# Mutational analysis of a minibinder against a Simkania DUF6314 protein

A methionine, set in a strand just after a pair of glycines, marked the site studied on the DUF6314 domain-containing protein from Simkania. All structures and outcomes described here were computed, and none was tested experimentally.

Target sequence, possibly one domain of the protein: MKQQELAGQWTLSRKVFDRERKLVGGMWGTVMFEEIDENQLLYQETVWNISGESTRFLARQTYLYLFNEEGIEIHRHGKKQDVPFLTLPYGKKVVDGHYSCKPDLYALRWVWVNAHLFYTRFSVKGIRKDHTLETLFRR

Starting 65-residue minibinder: NYKNNEERARKLIKEFLKNRDSDKLSLSGAIKLIRALSKKTKVPKVKVYKILASVMKEFGIELDI

The two are predicted to dock like this:
């Protein structure tokens, strides 16, 4: 996928699974990939629960996507270090990224379908964290 | 009786959130709470989740994913 294909606004739907892989709940929301530099997108997500007809929101997240020659670096926005939270190689429809921040282990599977559809599986496992998020992005 | 269990779950959630010093609840913390309350009250996890999200909004508590 290319930066230009990702840029702009997407809707998202998300399923939350616990350590036993049981569905706990869902989220709806929007994400904006804002172009802030030639090789950078600012990912800005706002989500709310499955009854998302209201103006309530449940959570916000922000990441920085850096597009370099070797791949996409995903950084937590506003962190002290300029170390990627996840790295995604270029090329294939299905890509995997991993990150270890003791005691937590993070995994992201990214499945690019086209310029209007992609999905992710994001997992974290640690002492106090053990859950999986499956998110579908559409526009 | 399902309505009584849901009311009990809501009251327990309010008590838990009322006693917090923070305006954020981690996703891991929420999942643990949902599991414990679903078991205790016999309310399905997805319903406990909806109740929790509603009370969190009422109390101005954000989910920290």

The binder met the target through helices 2 and 3 and a C-terminal strand. Each variant was made from, and compared with, the best design so far, termed the incumbent.

## 1. L27S

Binder L27, in helix 2, rested against target H131 and L133. Its mutation to serine was predicted to weaken binding greatly, and the starting design was retained. The variant could not be placed reliably, probably because a small polar side chain could not cover this patch.

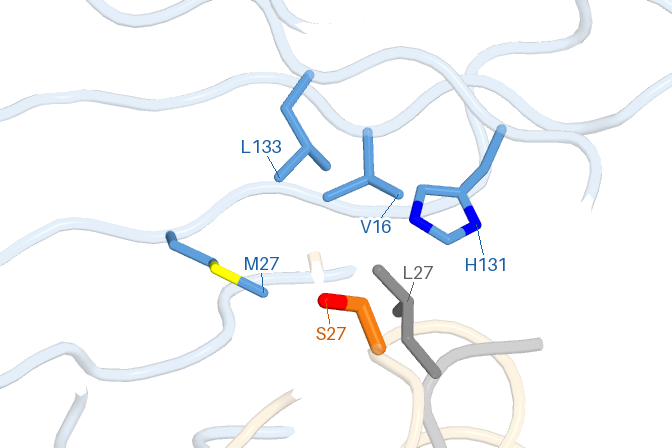
L27S is shown with target V16, M27, H131 and L133, the old side chain in gray, the new in orange and the target residues in blue. The close-ups each come from a single predicted structure, whose polar contacts are dashed; the description keeps to bonds found in a majority of the models.

## 2. K32D

This mutation reversed the charge of a helix 2 residue with no consistent target contact. Computed binding went up, and the variant became the incumbent. D32 only grazed target R19 and R128, but a carboxylate plausibly suited these positive neighbors better than lysine had.

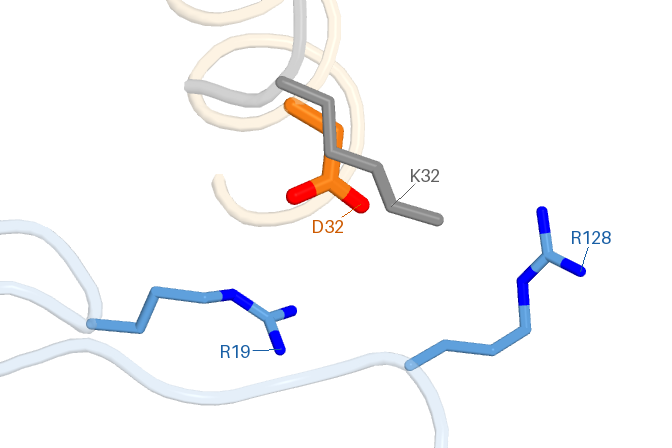
K32D is shown with target R19 and R128.

## 3. Y49W and K50N

In helix 3, binder Y49 lay against target V24, G25 and N49 and hydrogen-bonded to the G26 backbone, while binder K50 had no regular partner. The predicted effect of mutating both was strongly positive, and the pair was carried forward.

W49 covered target V16, V24, G25 and M27, and both new residues hydrogen-bonded to target N49. The broad indole probably fitted the space over the glycines while reaching the surrounding nonpolar side chains, although neither mutation was tested alone.

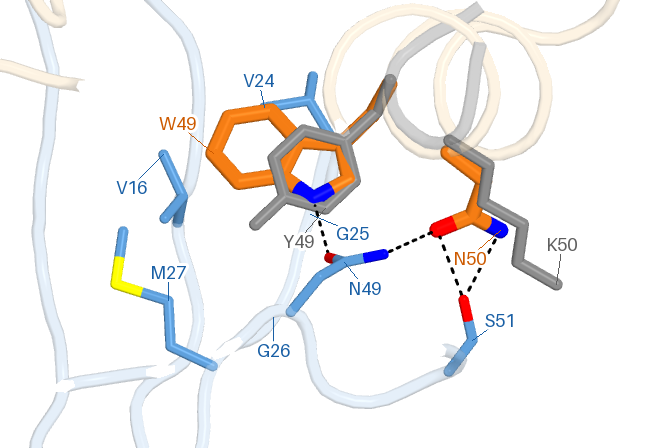
Y49W and K50N are shown with target V16, V24, G25, G26, M27, N49 and S51.

## 4. N19A

Binder N19, in helix 1, made no lasting contact with the target. Alanine was predicted to be neutral and was not adopted. It likewise lay outside the interface.

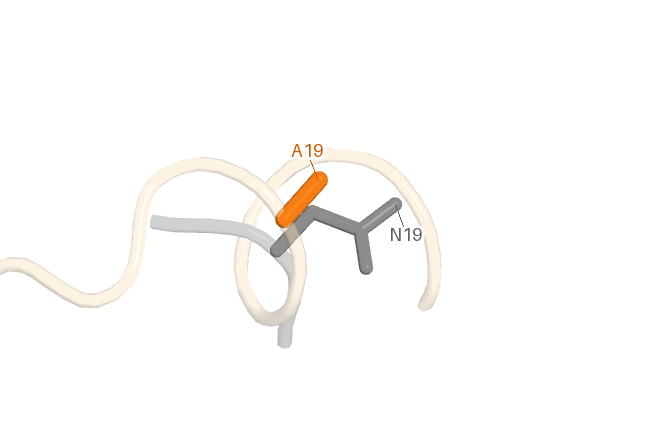
N19A is shown with no target residue close enough to draw.

## 5. W49I and A53L

Binder W49 occupied the surface around target V24 and M27, and binder A53, a helical turn away, touched target N49. With both mutated, computed binding fell sharply, so the incumbent stood. No dependable bound arrangement emerged. Isoleucine may have failed to replace the flat indole, leucine may have crowded the interface, or both.

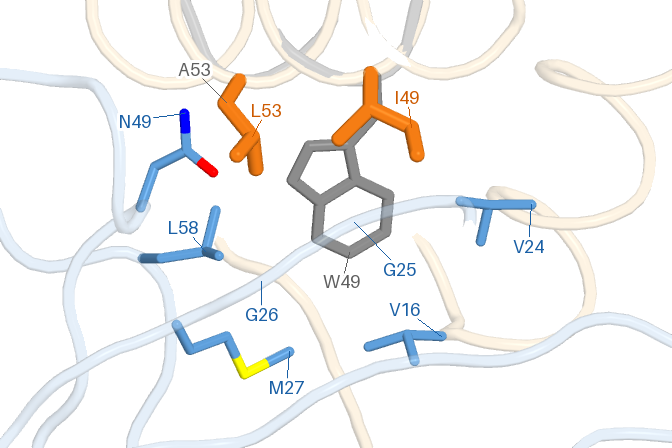
W49I and A53L, laid onto the earlier design's pose, are shown with target V16, V24, G25, G26, M27, N49 and L58.

## 6. I61V

Binder I61 sat in a loop without a steady target partner. Shortening it to valine left computed binding essentially level and the incumbent in place. Valine also found no partner, suggesting that the lost carbon mattered little.

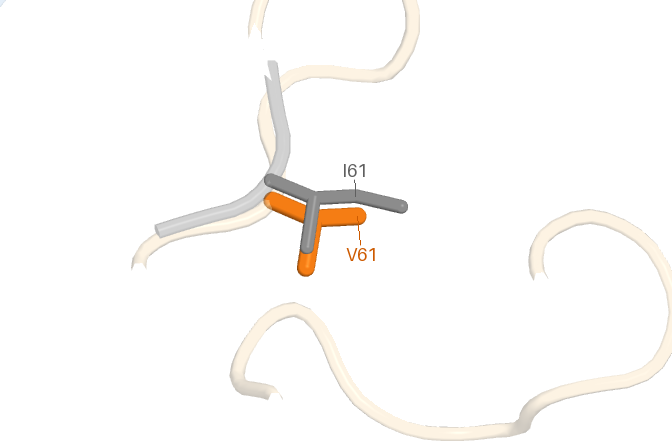
I61V is shown without target residues, none being near enough.

## 7. L27K, K45T and N50D

Binder L27 contacted target H131 and L133. Binder K45 formed salt bridges with target D18 and E20 and touched V24, while binder N50 hydrogen-bonded to target N49. The triple mutation was predicted to be highly deleterious and was discarded. The binder's placement became uncertain. Burying a charge at position 27 was a plausible cause, but the other mutations could have contributed.

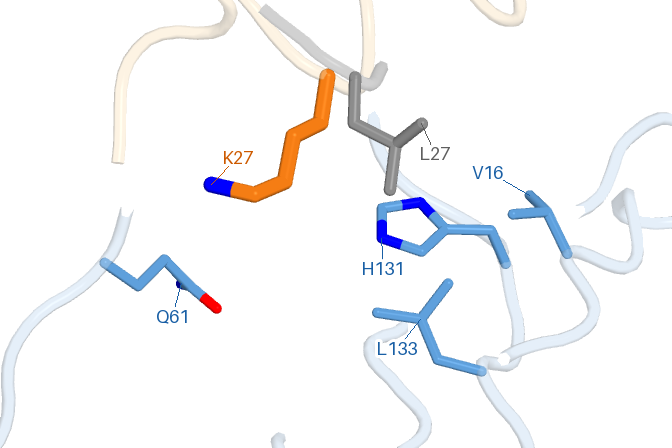
L27K, laid onto the earlier design's pose, is shown with target V16, Q61, H131 and L133.

## 8. E62W

In the binder's C-terminal strand, E62 touched target F57 and engaged target R60 through a salt bridge and a hydrogen bond to its backbone. Tryptophan had no appreciable predicted effect and was not kept. It lay against target R56 and F57, so added packing may have offset the lost polar contacts, or those contacts contributed little.

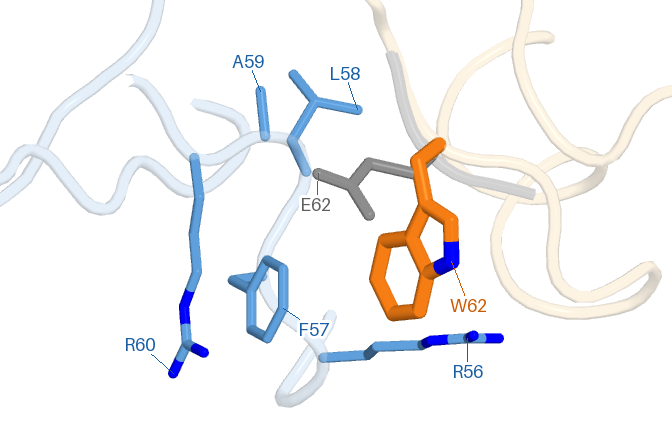
E62W is shown with target R56, F57, L58, A59 and R60.

## 9. R35Y and W49Q

Binder R35, in helix 2, paired with target E20 near the like-charged R19, and binder W49 covered target V16, V24, G25 and M27. Together the mutations were predicted to diminish binding severely, and both were dropped.

The binder shifted, leaving Y35 brushing target V24 and Q49 against target F57. Binder I31 also lost contact with target V16 and H131. Removing the indole, the salt bridge or both probably loosened the original orientation.

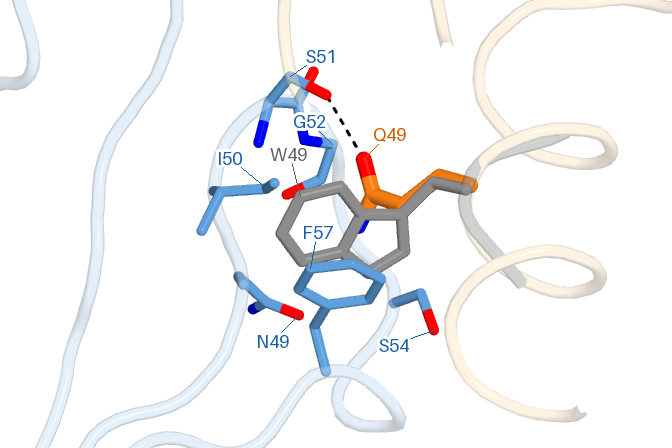
W49Q, with the old binder laid onto the new pose, is shown with target N49, I50, S51, G52, S54 and F57.

## 10. K57R and L63V

Binder K57, in helix 3, leaned on target R56, while the strand residue L63 met target L58 through packing and backbone hydrogen bonding. The predicted effect was negative, leaving the incumbent unchanged.

R57 added a hydrogen bond to target S54 and V63 preserved the strand pairing, although binder E62 lost its bond to the target R60 backbone. These contacts did not clearly explain the decline.

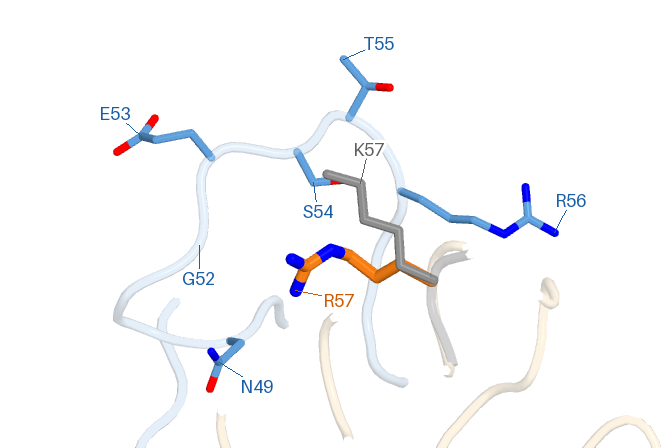
K57R is shown with target N49, G52, E53, S54, T55 and R56.

## 11. N50D and A53E

Binder N50 and A53 both contacted target N49, by hydrogen bonding and packing respectively. Computed binding went down when they were made acidic, and the variant was set aside.

D50 had no stable contact, whereas E53 touched target N49 and L58 and hydrogen-bonded to the target I50 backbone. These gains apparently did not offset the lost bond at binder position 50 or the added bulk at 53.

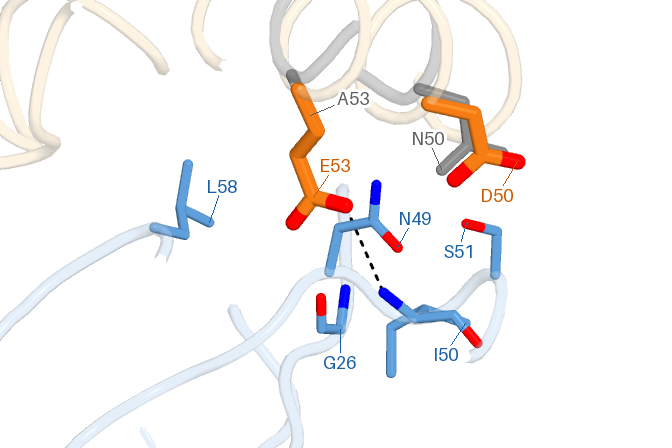
A53E and N50D are shown with target G26, N49, I50, S51 and L58.

## 12. K45R

Binder K45, in helix 3, bridged target D18 and E20 and touched V24. Arginine was predicted to be neutral, so lysine stayed. R45 kept these contacts and reached target K22, while binder R35 gained a salt bridge to target D18. The two basic side chains thus appeared interchangeable.

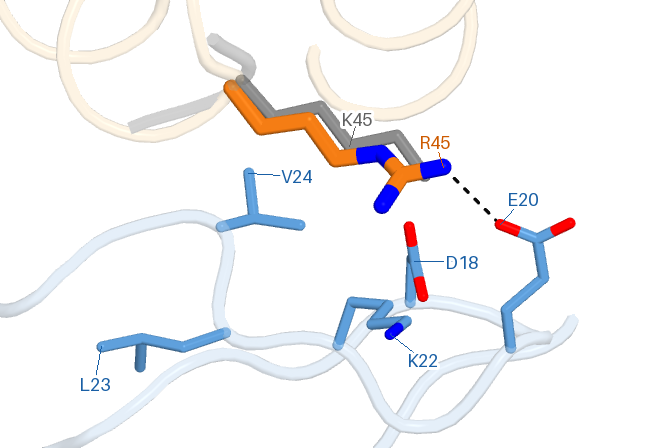
K45R is shown with target D18, E20, K22, L23 and V24.

## 13. K45F and V46L

Both the salt-bridging K45 and its binder neighbor V46 rested on target V24. Their joint mutation was predicted to weaken binding drastically and was rejected.

F45 retained only target V24, L46 skimmed target V24 and N49, and binder I31 withdrew from target V16 and H131. The bulkier side chains may have displaced the helices, though this could not be separated from the loss of charge.

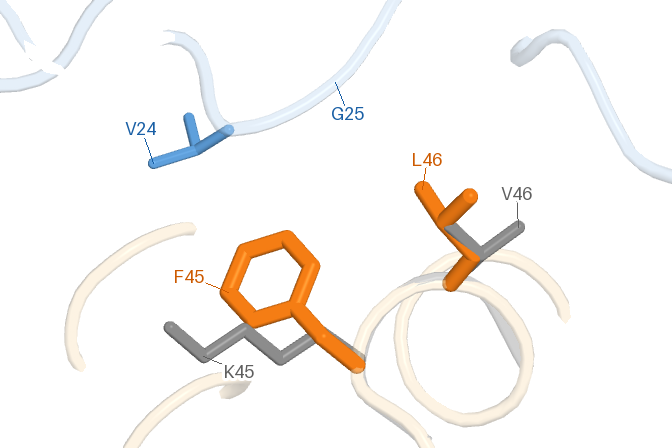
K45F and V46L, with the old binder laid onto the new pose, are shown with target V24 and G25.

## 14. A53Q

The methyl group of binder A53 sat against target N49. Glutamine had a strongly negative predicted effect, and alanine was retained. Q53 extended to target L58, and binder E62 lost its hydrogen bond to the target R60 backbone. As with the leucine and glutamate variants, the result suggested little room at this position.

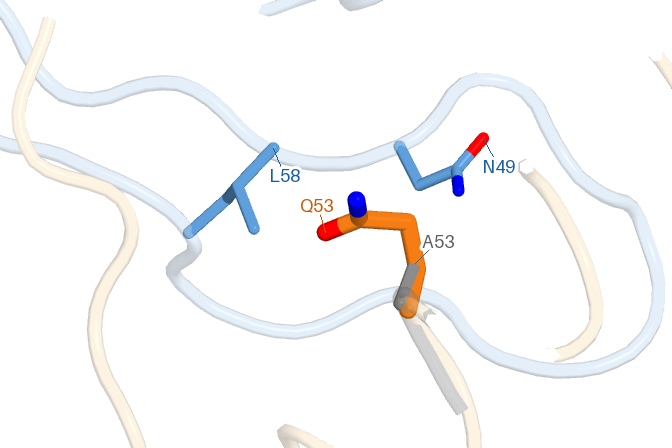
A53Q is shown with target N49 and L58.

## 15. V46N and L63N

Binder V46 touched target V24, and binder L63 paired with target L58. Asparagine at both positions sent computed binding steeply down, and the incumbent remained. No reliable complex was obtained. Polar amides were presumably poor partners for these nonpolar residues, although the share of each mutation was unresolved.

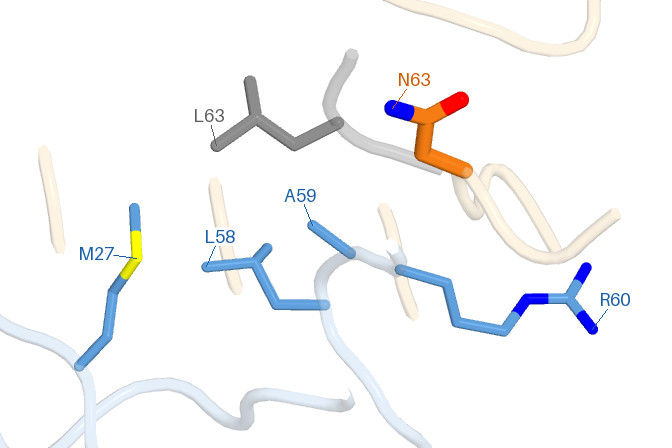
L63N, laid onto the earlier design's pose, is shown with target M27, L58, A59 and R60.

## 16. S28L

Binder S28, in helix 2, made glancing contact with target R128, K129 and H131. Leucine was predicted to be deleterious and was not carried forward. It settled against target K129, but a larger hydrophobic group probably suited this charged rim poorly.

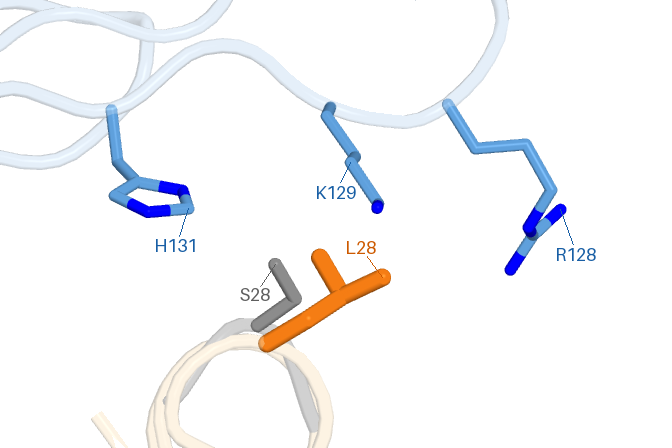
S28L is shown with target R128, K129 and H131.

## 17. K45M, S54D and D64E

Binder K45 engaged target D18, E20 and V24, whereas binder S54, in helix 3, and D64, in the strand, had no persistent contacts. The combination was predicted to boost binding and became the incumbent.

M45 gave up the salt bridges and lay against target K22 and V24, D54 formed a salt bridge with target R56, and E64 remained free. Binder I31 and I34 gained contact with target V24 as binder V46 lost it. The new charge pair and flexible methionine packing were both plausible contributors, but neither was isolated.

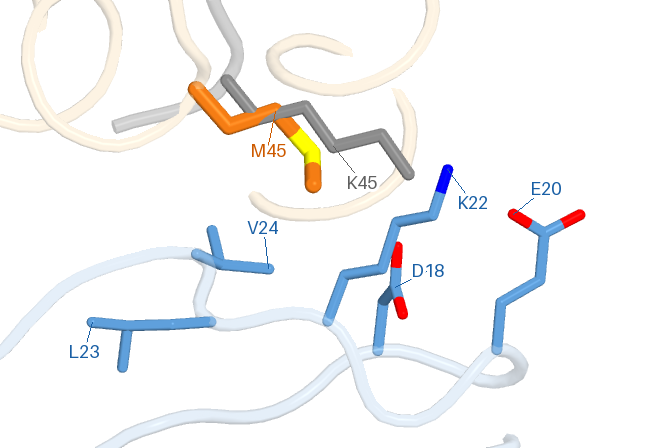
K45M is shown with target D18, E20, K22, L23 and V24.

## The resulting design and the target's preferences

The best design carried K32D, K45M, Y49W, K50N, S54D and D64E, and was predicted to bind far better than the starting minibinder.

Final sequence: NYKNNEERARKLIKEFLKNRDSDKLSLSGAIDLIRALSKKTKVPMVKVWNILADVMKEFGIELEI

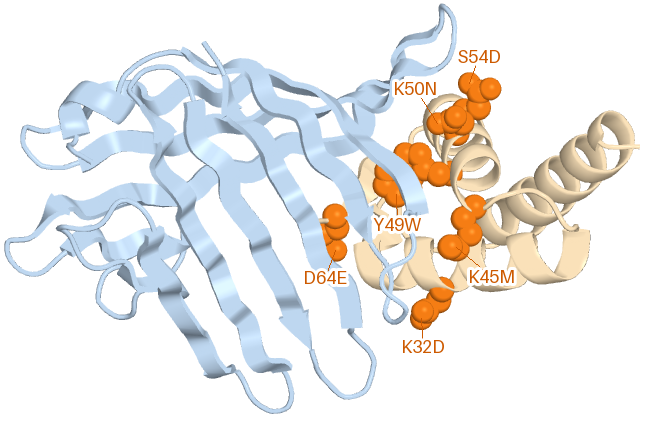
The final complex is shown with the target in pale blue, the binder in pale orange and the side chains that differ from the start as orange spheres.

The predictions favored a nonpolar center: binder L27 on target H131 and L133, binder W49 across target V16 and V24 through M27, and a small binder A53 against target N49. Binder L63 paired with the target strand at L58. Around this center, the favored designs placed aspartates at binder positions 32 and 54, opposite target R19 and R56, and a hydrogen-bonding asparagine at 50, beside target N49 and S51. Binder position 45 accepted long, flexible side chains, with no charge needed in the final combination, and positions 19, 61 and 62 tolerated the substitutions tried.

On the evidence of single mutations, the predictions disfavored a small polar residue at binder position 27, a bulky hydrophobic one at 28 and a longer side chain at 53. Less certainly, combined mutations argued against replacing the indole at 49 with smaller groups, or introducing an aromatic ring at 45, an acid at 50 or polar residues at 46 and 63.